# Shaping a nanobody against CysA

CysA is the probable ATP-binding subunit of a sulfate and thiosulfate importer. The site considered here spans helices and loops, with a phenylalanine-rich patch bordered by a histidine and glutamates.

Target sequence: MSILIENISKRFGSFQALDRVNLEIKNGSLVGLLGPSGSGKSTLLRVLAGLEKPDSGRIWLEGQDATQMKLQDREIGFVFQNYALFPHLTVSENVAFGLEIQKIDSLLKKKRVNELLKLMQLEKFGDSYPNQLSGGQRQRVALARALAMEPKVLLLDEPFAALDAKIRKQLRSWLRELHHKISVTTVFVTHDYSEAMELAQEIVLLENGKIIQIGSAQELSDHPTNTFVTNFLGLK

Starting nanobody: QLQLVESGGGLVQAGGSMRLSCAASRNIDLVAFGWHRQAPGKQRELVAKIILDKTHYADSVKGRFTISRDNTKNTVYLQMNSLKVEDTAVYYCAAASYEDWGEYWGQGTQVTVSS

Predicted structure:
């Protein structure tokens, strides 16, 4: 599913979180939203998801105006920064949550959940609760849950931020392999340039609610548009 | 945004019964619920949960407690029978909403079971 973000603005009181943002995300691409705290990257991700209403502008999903669509109607899977797994639900119940609420046939639901747990290397943890899992395992449950409804777009809000260095490295490698397998349009938010370099086909750098530069990791490194980009990326 | 308000707690003698209510501020058709409890000095534990019409109970309350929901009243109930002193705790209603993937908690209601 391709995404067109057209003149999106969002204000919280006196704070301009997004300021006339324009962006095209191509079908099947892996895009990183990069920027400092307060840059607007998480707000933009939430606007794409339908979790936050823009003050102005439009969101187009595969050429259809989706600006007023609710999250459940956008065919979007969302992974929250802290995973937001429901602690009173098992792993299987977390993964199945959308399927269960939408009253999907029990046989199809069981098959889909089993496939996703296998894909996430969590086959033996279906009856476990989130507090019995490592951070990397909780992240993979959150990904399975987001994929359960077969979304056309996957949105990840700082998916590595709460993990130690070893688990972060393992999960980044695993997420890269997952994207190669399923090729779903994926947008992730990070403040860490090295994560964006490792994963993203295209990086979108934000500051103060505005897009500063778009390009591959190599293009940003070779052709920074200004000193903010140079300094943020740690370039010489 | 979903607000949850528990009610129905209080003092009851061992062997008695009590019903807790959890009133939601809006429609609950796309919401899964759980009742949790926290005894003094203990960690919060799941007691019962309901996802649509499917229920699950902790072993310590199975056969004594029943969770139910009335979507027309936006309310979830916990019927507690054959109460024991060990059931003394603050009881919390928790909700998982499909609309925003939000987790919501009430402020709790005290249940005290006297011997």
């Amino acid at each position: 599913m391709s995404i067109l973000i057209e003149n999106i603005s969002k204000r919280f009181g006196s704070f301009q979180a997004l300021d006339r943002v324009n962006l095209e995300i191509k079908n099947g691409s892996l895009v990183g939203l990069l920027g400092p705290s307060g840059s607007g990257k998480s707000t933009l991700l939430r606007v794409l998801a339908g979790l936050e209403k823009p003050d102005s502008g439009r969101i187009w999903l595969e050429g259809q105006d989706a600006t007023q669509m609710k999250l459940q109607d956008r065919e979007i899977g969302f992974v929250f920064q802290n995973y937001a797994l429901f602690p009173h639900l098992t792993v299987s119940e977390n993964v199945a949550f959308g399927l269960e609420i939408q009253k999907i046939d029990s046989l199809l639901k069981k098959k889909r959940v089993n496939e996703l747990l296998k894909l996430m290397q969590l086959e033996k943890f279906g009856d476990s609760y989130p507090n019995q899992l490592s951070g990397g395992q909780r992240q993979r449950v959150a990904l399975a849950r987001a994929l359960a409804m077969e979304p056309k777009v996957l949105l990840l809000d700082e998916p590595f931020a709460a993990l130690d260095a070893k688990i972060r490295k393992q999960l980044r490698s695993w997420l890269r392999e997952l994207h190669h397998k399923i090729s779903v349009t994926t947008v992730f938010v990070t403040h860490d340039y090295s994560e964006a370099m490792e994963l993203a086909q295209e990086i979108v750098l934000l500051e103060n609610g505005k897009i500063i530069q778009i390009g591959s990791a190599q293009e940003l490194s070779d052709h920074p548009t200004n000193t903010f980009v140079t300094n943020f990326l740690g370039l010489k | 945004q979903l607000q949850l308000v528990e009610s129905g707690g209080g003092l009851v003698q061992a062997g008695g019964s009590m019903r807790l209510s959890c009133a939601a501020s809006r429609n609950i058709d796309l919401v899964a619920f759980g009742w949790h409890r926290q005894a003094p000095g203990k960690q919060r534990e799941l007691v019962a949960k309901i996802i649509l019409d499917k229920t699950h109970y902790a072993d310590s309350v199975k056969g004594r407690f029943t969770i139910s929901r009335d979507n027309t009243k936006n309310t979830v109930y916990l019927q507690m029978n054959s109460l024991k002193v060990e059931d003394t705790a603050v009881y919390y209603c928790a909700a998982a909403s499909y609309e925003d993937w939000g987790e919501y908690w009430g402020q709790g209601t005290q249940v005290t079971v006297s011997s």

Every structure, and every verdict on whether a swap strengthened, weakened or maintained binding, came from computation rather than measurement. A script chose the swaps and applied them to the baseline, the best design so far. Swapped positions always belong to the nanobody, and numbering is sequential along each chain.

## CDR3 and the aromatic patch

The first design changed serine 97 to aspartate. The serine had only grazed the target's Phe86 and Phe97. Predicted stability stayed about the same, and the baseline was kept. Aspartate made equally little contact, which probably explains why its charge was tolerated.

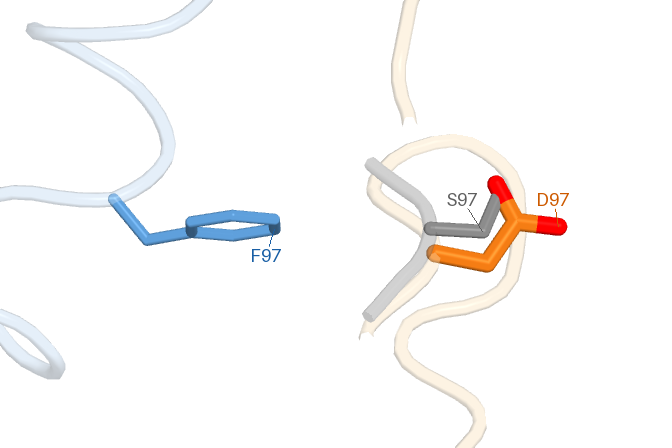
Serine 97 to aspartate beside target Phe97, with the old side chain gray, the new one orange and the target blue. Only one of the repeated predictions is pictured each time, with dashes for its possible hydrogen bonds; some don't hold up in repeat predictions, and the text doesn't count them.

The next design combined leucine 30 to asparagine, serine 97 to aspartate and tryptophan 101 to phenylalanine. Leu30 had rested on target Ile101, and Trp101 against target Leu71, Phe80, Phe86, Phe97 and Arg145. The set was predicted to leave stability essentially unchanged and was not adopted. Asn30 kept its partner, while the smaller ring lost only target Phe97, which nanobody Ile51 picked up. Phenylalanine seemed sufficient for this pocket.

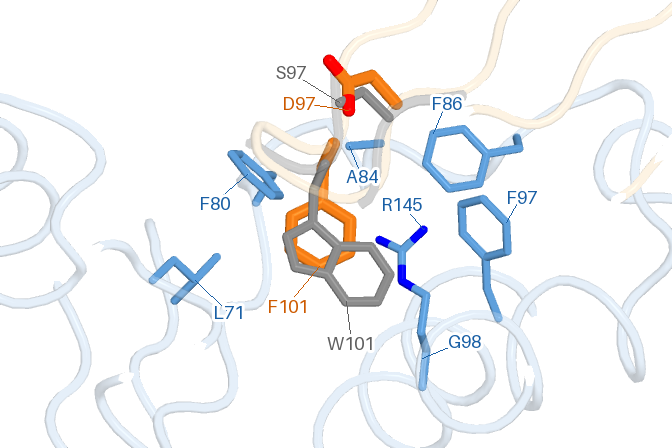
Tryptophan 101 to phenylalanine and serine 97 to aspartate, with target Leu71, Phe80, Phe86, Phe97 and Arg145.

Alanine 96 to isoleucine came paired with tyrosine 98 to tryptophan. Ala96 had touched target Phe86, and Tyr98 had lain across target Gln72, Phe97, Gly98 and Ile101. This pair was predicted to destabilize the complex severely, and no reliable binding arrangement emerged. Both swaps added bulk, so either may have crowded the patch.

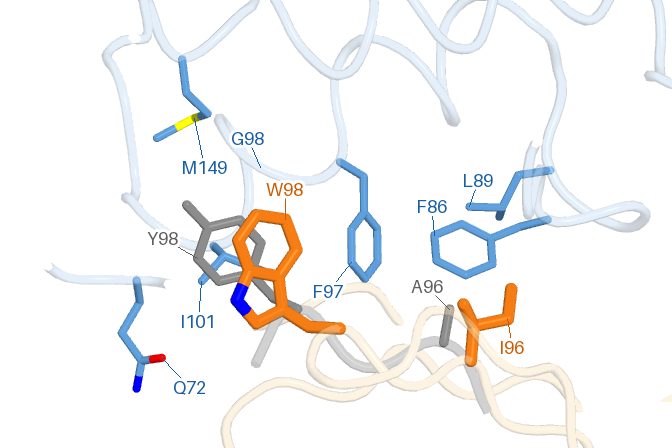
Tyrosine 98 to tryptophan and alanine 96 to isoleucine, near target Gln72, Phe86, Phe97 and Ile101.

Another design changed glycine 34 to glutamine, at the fringe of target His88, and tyrosine 98 to histidine, over target Phe97 and Ile101. A large destabilization was predicted, with the nanobody's placement uncertain. Glutamine may have lacked room, or histidine may have covered the hydrophobic surface poorly.

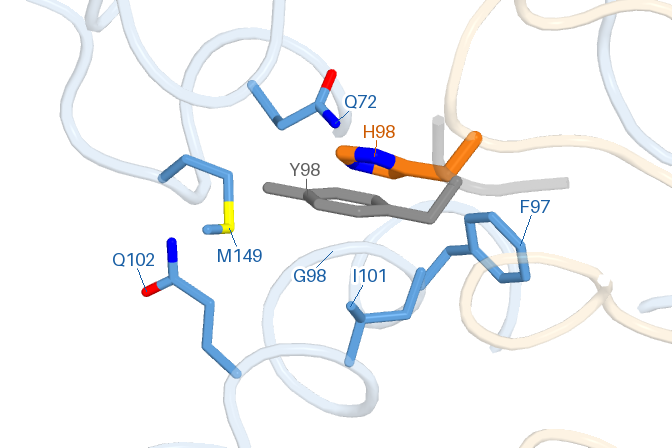
Tyrosine 98 to histidine, with target Gln72, Phe97, Gly98 and Ile101.

Glutamate 103 to serine altered a residue that lay against target Phe86 and Pro87. The swap was predicted to stabilize the complex, and this design became the baseline. Serine retained only the Phe86 contact. Removing a charge beside nonpolar residues may have helped in this setting, though the contacts alone did not explain the gain.

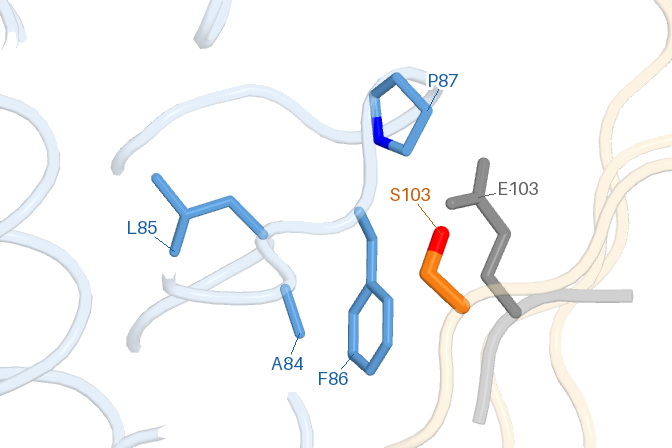
Glutamate 103 to serine beside target Phe86 and Pro87.

## The target's His88 loop and neighboring helix

Lysine 49 to methionine, alanine 94 to tyrosine and serine 97 to methionine arrived together. Lys49 had formed a salt bridge with target Glu93 and hydrogen bonds to target Tyr129 and the His88 backbone, while the other two hardly reached the target. The combination was predicted to destabilize the complex greatly and gave no dependable structure. Methionine cannot reproduce lysine's polar bonds, a plausible cause, although the other swaps may have contributed.

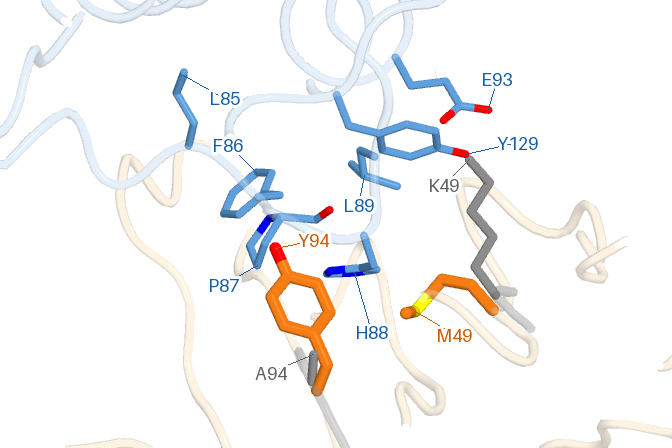
Lysine 49 to methionine and alanine 94 to tyrosine, overlaid on the earlier pose near target His88, Glu93 and Tyr129.

Next came alanine 32 to proline, serine 97 to arginine and tyrosine 98 to phenylalanine. In this baseline, Ala32 touched target Phe97 and made a backbone hydrogen bond to target His88, Ser97 remained peripheral, and Tyr98 hydrogen-bonded to target Gln102. The prediction was a much less stable complex. Both hydrogen bonds vanished, as did nanobody Lys54's salt bridge to target Glu100 and nanobody Leu52's contact with target Ile101. Proline's missing backbone NH and phenylalanine's missing hydroxyl could each have mattered.

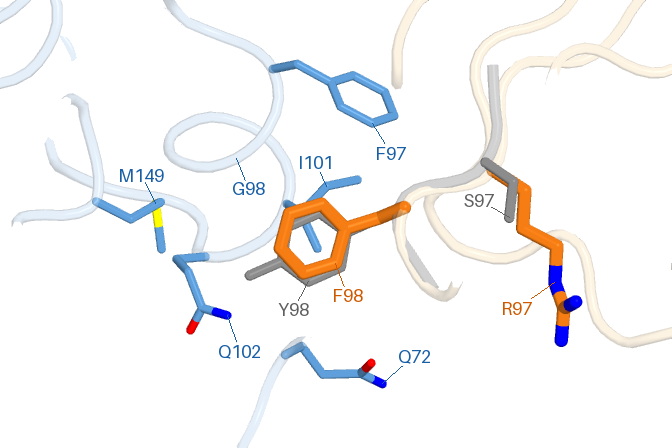
Tyrosine 98 to phenylalanine and serine 97 to arginine, with target Gln72, Phe97, Ile101 and Gln102.

Lysine 54 to asparagine replaced a side chain that paired with target Glu100 but also sat near the positive target Lys109. The swap was predicted to be roughly neutral, so the baseline stood. Asparagine hydrogen-bonded to Glu100, and that bond, together with relief from repulsion, may have offset the lost salt bridge.

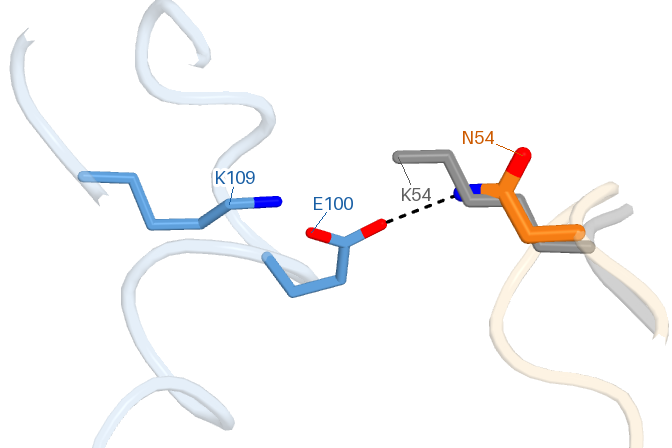
Lysine 54 to asparagine, with target Glu100 and Lys109.

Alanine 96 to leucine was tried alone, where the methyl group now met target Phe86 and Phe97. It was predicted to destabilize the complex sharply, leaving no trustworthy pose. The likeliest reading is that the space beside these rings fits a methyl group but not a bulky branch.

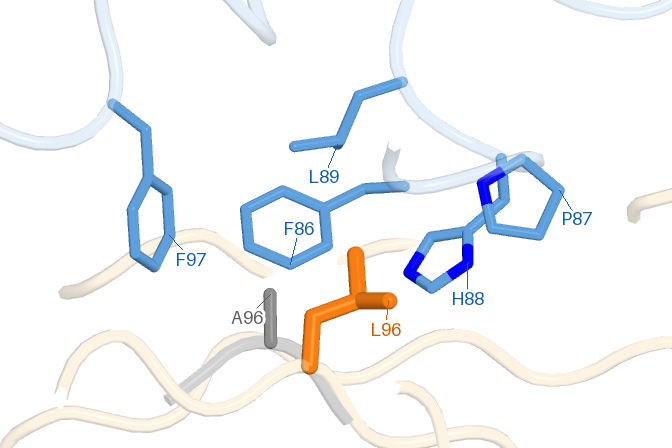
Alanine 96 to leucine among target Phe86, His88, Leu89 and Phe97.

The following design made three swaps: alanine 32 to tyrosine, glycine 34 to leucine and serine 103 to isoleucine. Ala32 had contacted target His88 and Phe97, Gly34 had skimmed that histidine, and Ser103 had touched target Phe86. Predicted stability fell steeply, and the binding geometry was unresolved. All three side chains grew, possibly holding the surfaces apart.

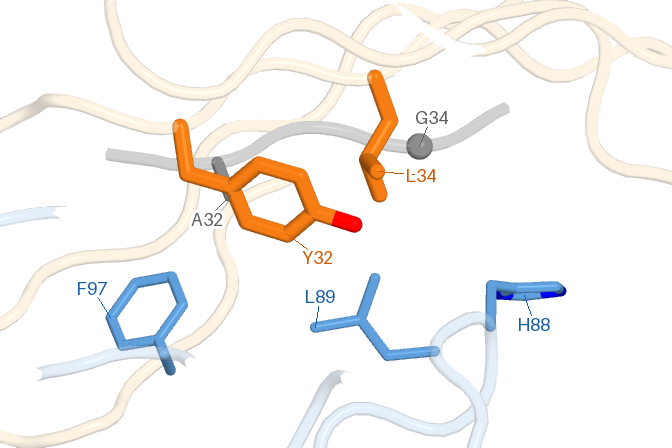
Alanine 32 to tyrosine and glycine 34 to leucine, facing target His88, Leu89 and Phe97.

Isoleucine 51 to arginine was joined by alanine 94 to glycine and alanine 96 to aspartate. Ile51 had leaned on target Leu89, Ala94 had brushed target His88, and Ala96 had sat against the target's phenylalanines. Together the swaps were predicted to destabilize the complex badly, with no credible docked structure. Placing charges against hydrophobic residues was a likely cost.

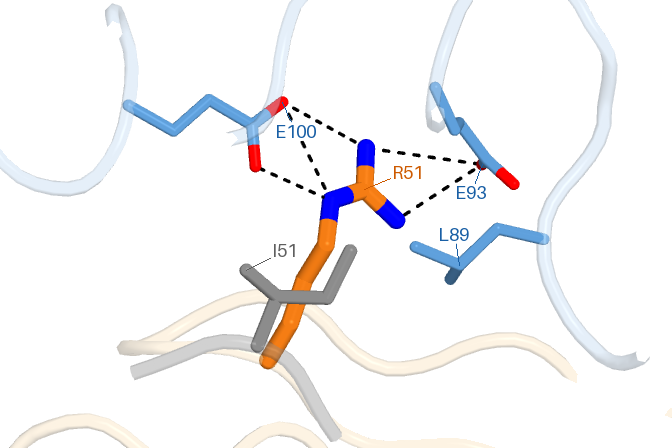
Isoleucine 51 to arginine near target Leu89, Glu93 and Glu100.

Lysine 49 to serine and alanine 95 to threonine changed, respectively, the partner of target His88, Glu93 and Tyr129 and a residue at the edge of that histidine. The complex was predicted to be far less stable, and the nanobody could not be placed reliably. Serine is uncharged and was probably too short to maintain lysine's network.

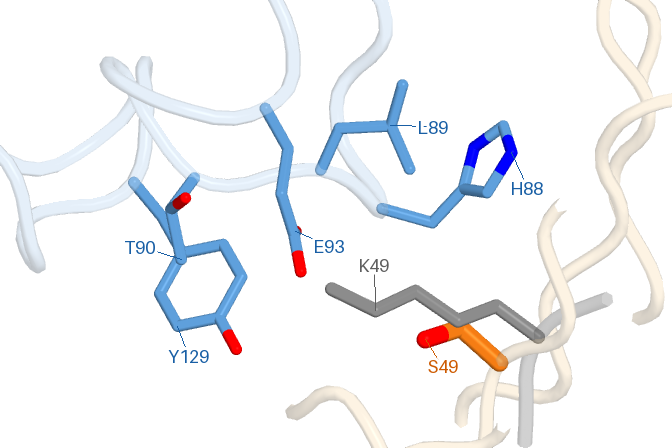
Lysine 49 to serine, with target His88, Glu93 and Tyr129.

Lysine 49 to isoleucine with alanine 96 to phenylalanine altered both that polar network and the contact with target Phe86 and Phe97. Strong destabilization was predicted, without a convincing pose. Lost polar bonds, crowding or both could account for it.

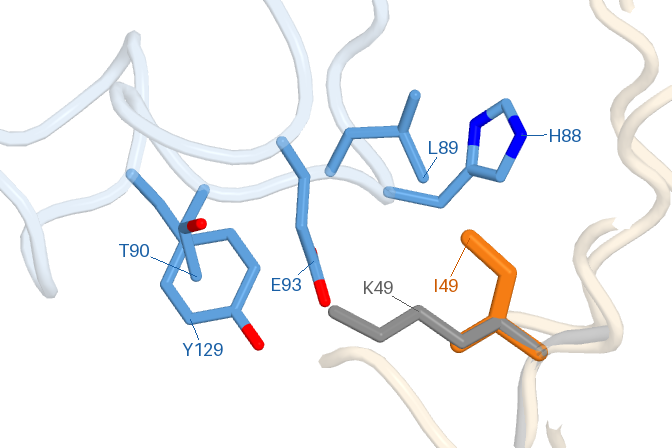
Lysine 49 to isoleucine, overlaid on the earlier pose beside target His88, Glu93 and Tyr129.

## CDR2 and the edges of the patch

Alanine 32 to valine accompanied serine 103 to aspartate. The alanine had met target His88 and Phe97, and the serine target Phe86. These swaps were predicted to destabilize the complex heavily, and the new contacts could not be established. Valine's branching may have been too bulky, or aspartate's charge poorly placed.

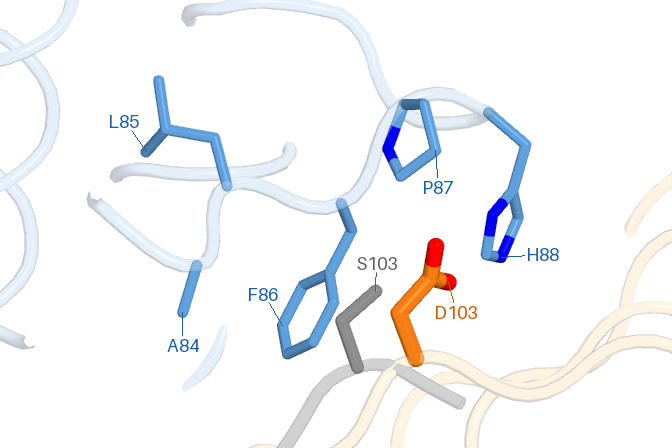
Serine 103 to aspartate near target Phe86, Pro87 and His88.

Another design brought together leucine 52 to asparagine, tryptophan 101 to phenylalanine and serine 103 to glutamate. Leu52 had touched target Ile101 and Lys103, Trp101 had filled the aromatic pocket, and Ser103 had adjoined target Phe86. The trio was predicted to stabilize the complex and was carried forward as the baseline.

Asn52 hydrogen-bonded to the backbone of target Glu100 and stayed against target Lys103. Nanobody Phe101 retained target Leu71, Phe80, Phe86 and Arg145, Glu103 met target Pro87, and Leu30 gained target Gln72. Since position 103 had earlier fared better as serine, the gain plausibly came from the other swaps, though none was isolated.

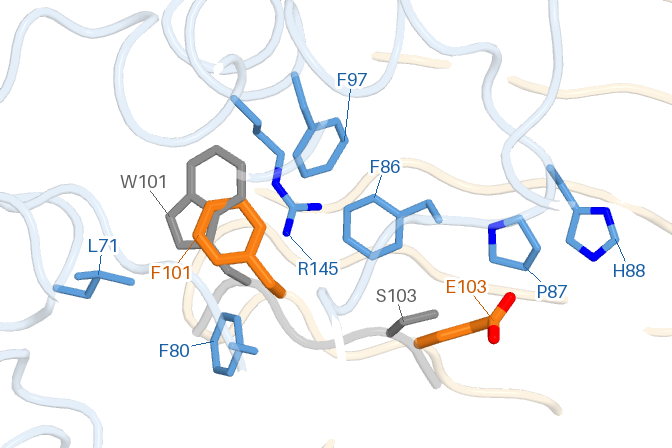
Tryptophan 101 to phenylalanine and serine 103 to glutamate, with target Leu71, Phe80, Phe86, Pro87 and Arg145.

Asparagine 52 to glycine and glutamate 103 to glutamine then replaced the residues contacting target Glu100 and Lys103 on one side and target Pro87 on the other. The pair was predicted to stabilize the complex further, and both swaps were kept. Gly52 made almost no contact, Gln103 reached target Phe86 and Pro87, and nanobody Ile51 and Phe101 both gained target Phe97. Asparagine's hydrogen bond thus appeared dispensable. Glycine may have let the loop settle, while glutamine offered reach without charge, but their contributions could not be separated.

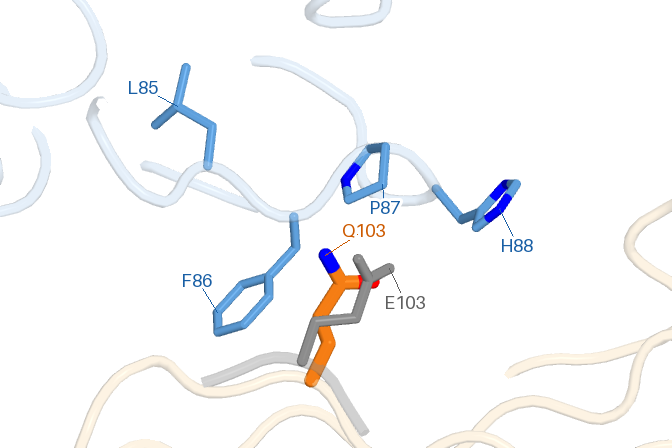
Glutamate 103 to glutamine beside target Phe86 and Pro87.

## The whole interface

That last design was the best overall and was predicted to form a far more stable complex than the start. Its net swaps were leucine 52 to glycine, tryptophan 101 to phenylalanine and glutamate 103 to glutamine.

Final nanobody: QLQLVESGGGLVQAGGSMRLSCAASRNIDLVAFGWHRQAPGKQRELVAKIIGDKTHYADSVKGRFTISRDNTKNTVYLQMNSLKVEDTAVYYCAAASYEDFGQYWGQGTQVTVSS

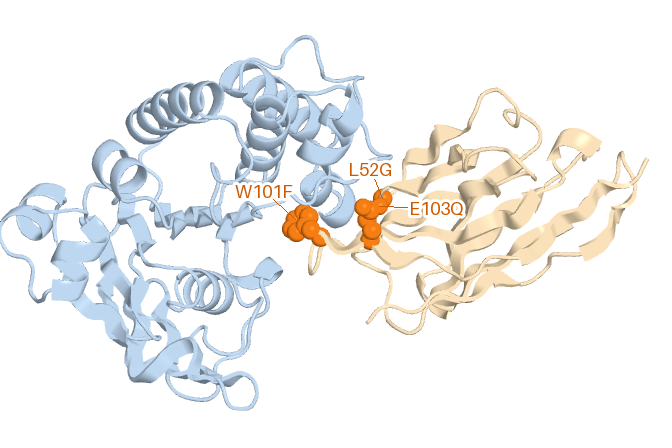
The final complex, with the target pale blue, the nanobody pale orange and side chains that differ from the start as orange spheres.

The predictions favored a binder that covered the target's hydrophobic patch with tyrosine at 98 and an aromatic ring at 101, where phenylalanine sufficed. They favored a small alanine at 96, against target Phe86 and Phe97, where leucine alone was very costly. Lysine at 49 supplied bonds to target Glu93 and the His88 backbone, and isoleucine at 51 added hydrophobic contact, although these positions, like 98, were only changed in combinations.

At the edges, the predictions leaned toward a neutral polar residue at binder position 103, accommodated glycine at 52, and tolerated asparagine at 30 or 54 and aspartate at 97. They disfavored designs that added bulk at 32, 34 or 96, put charges at 51 and 96, or gave up the nanobody's Lys49 or Tyr98.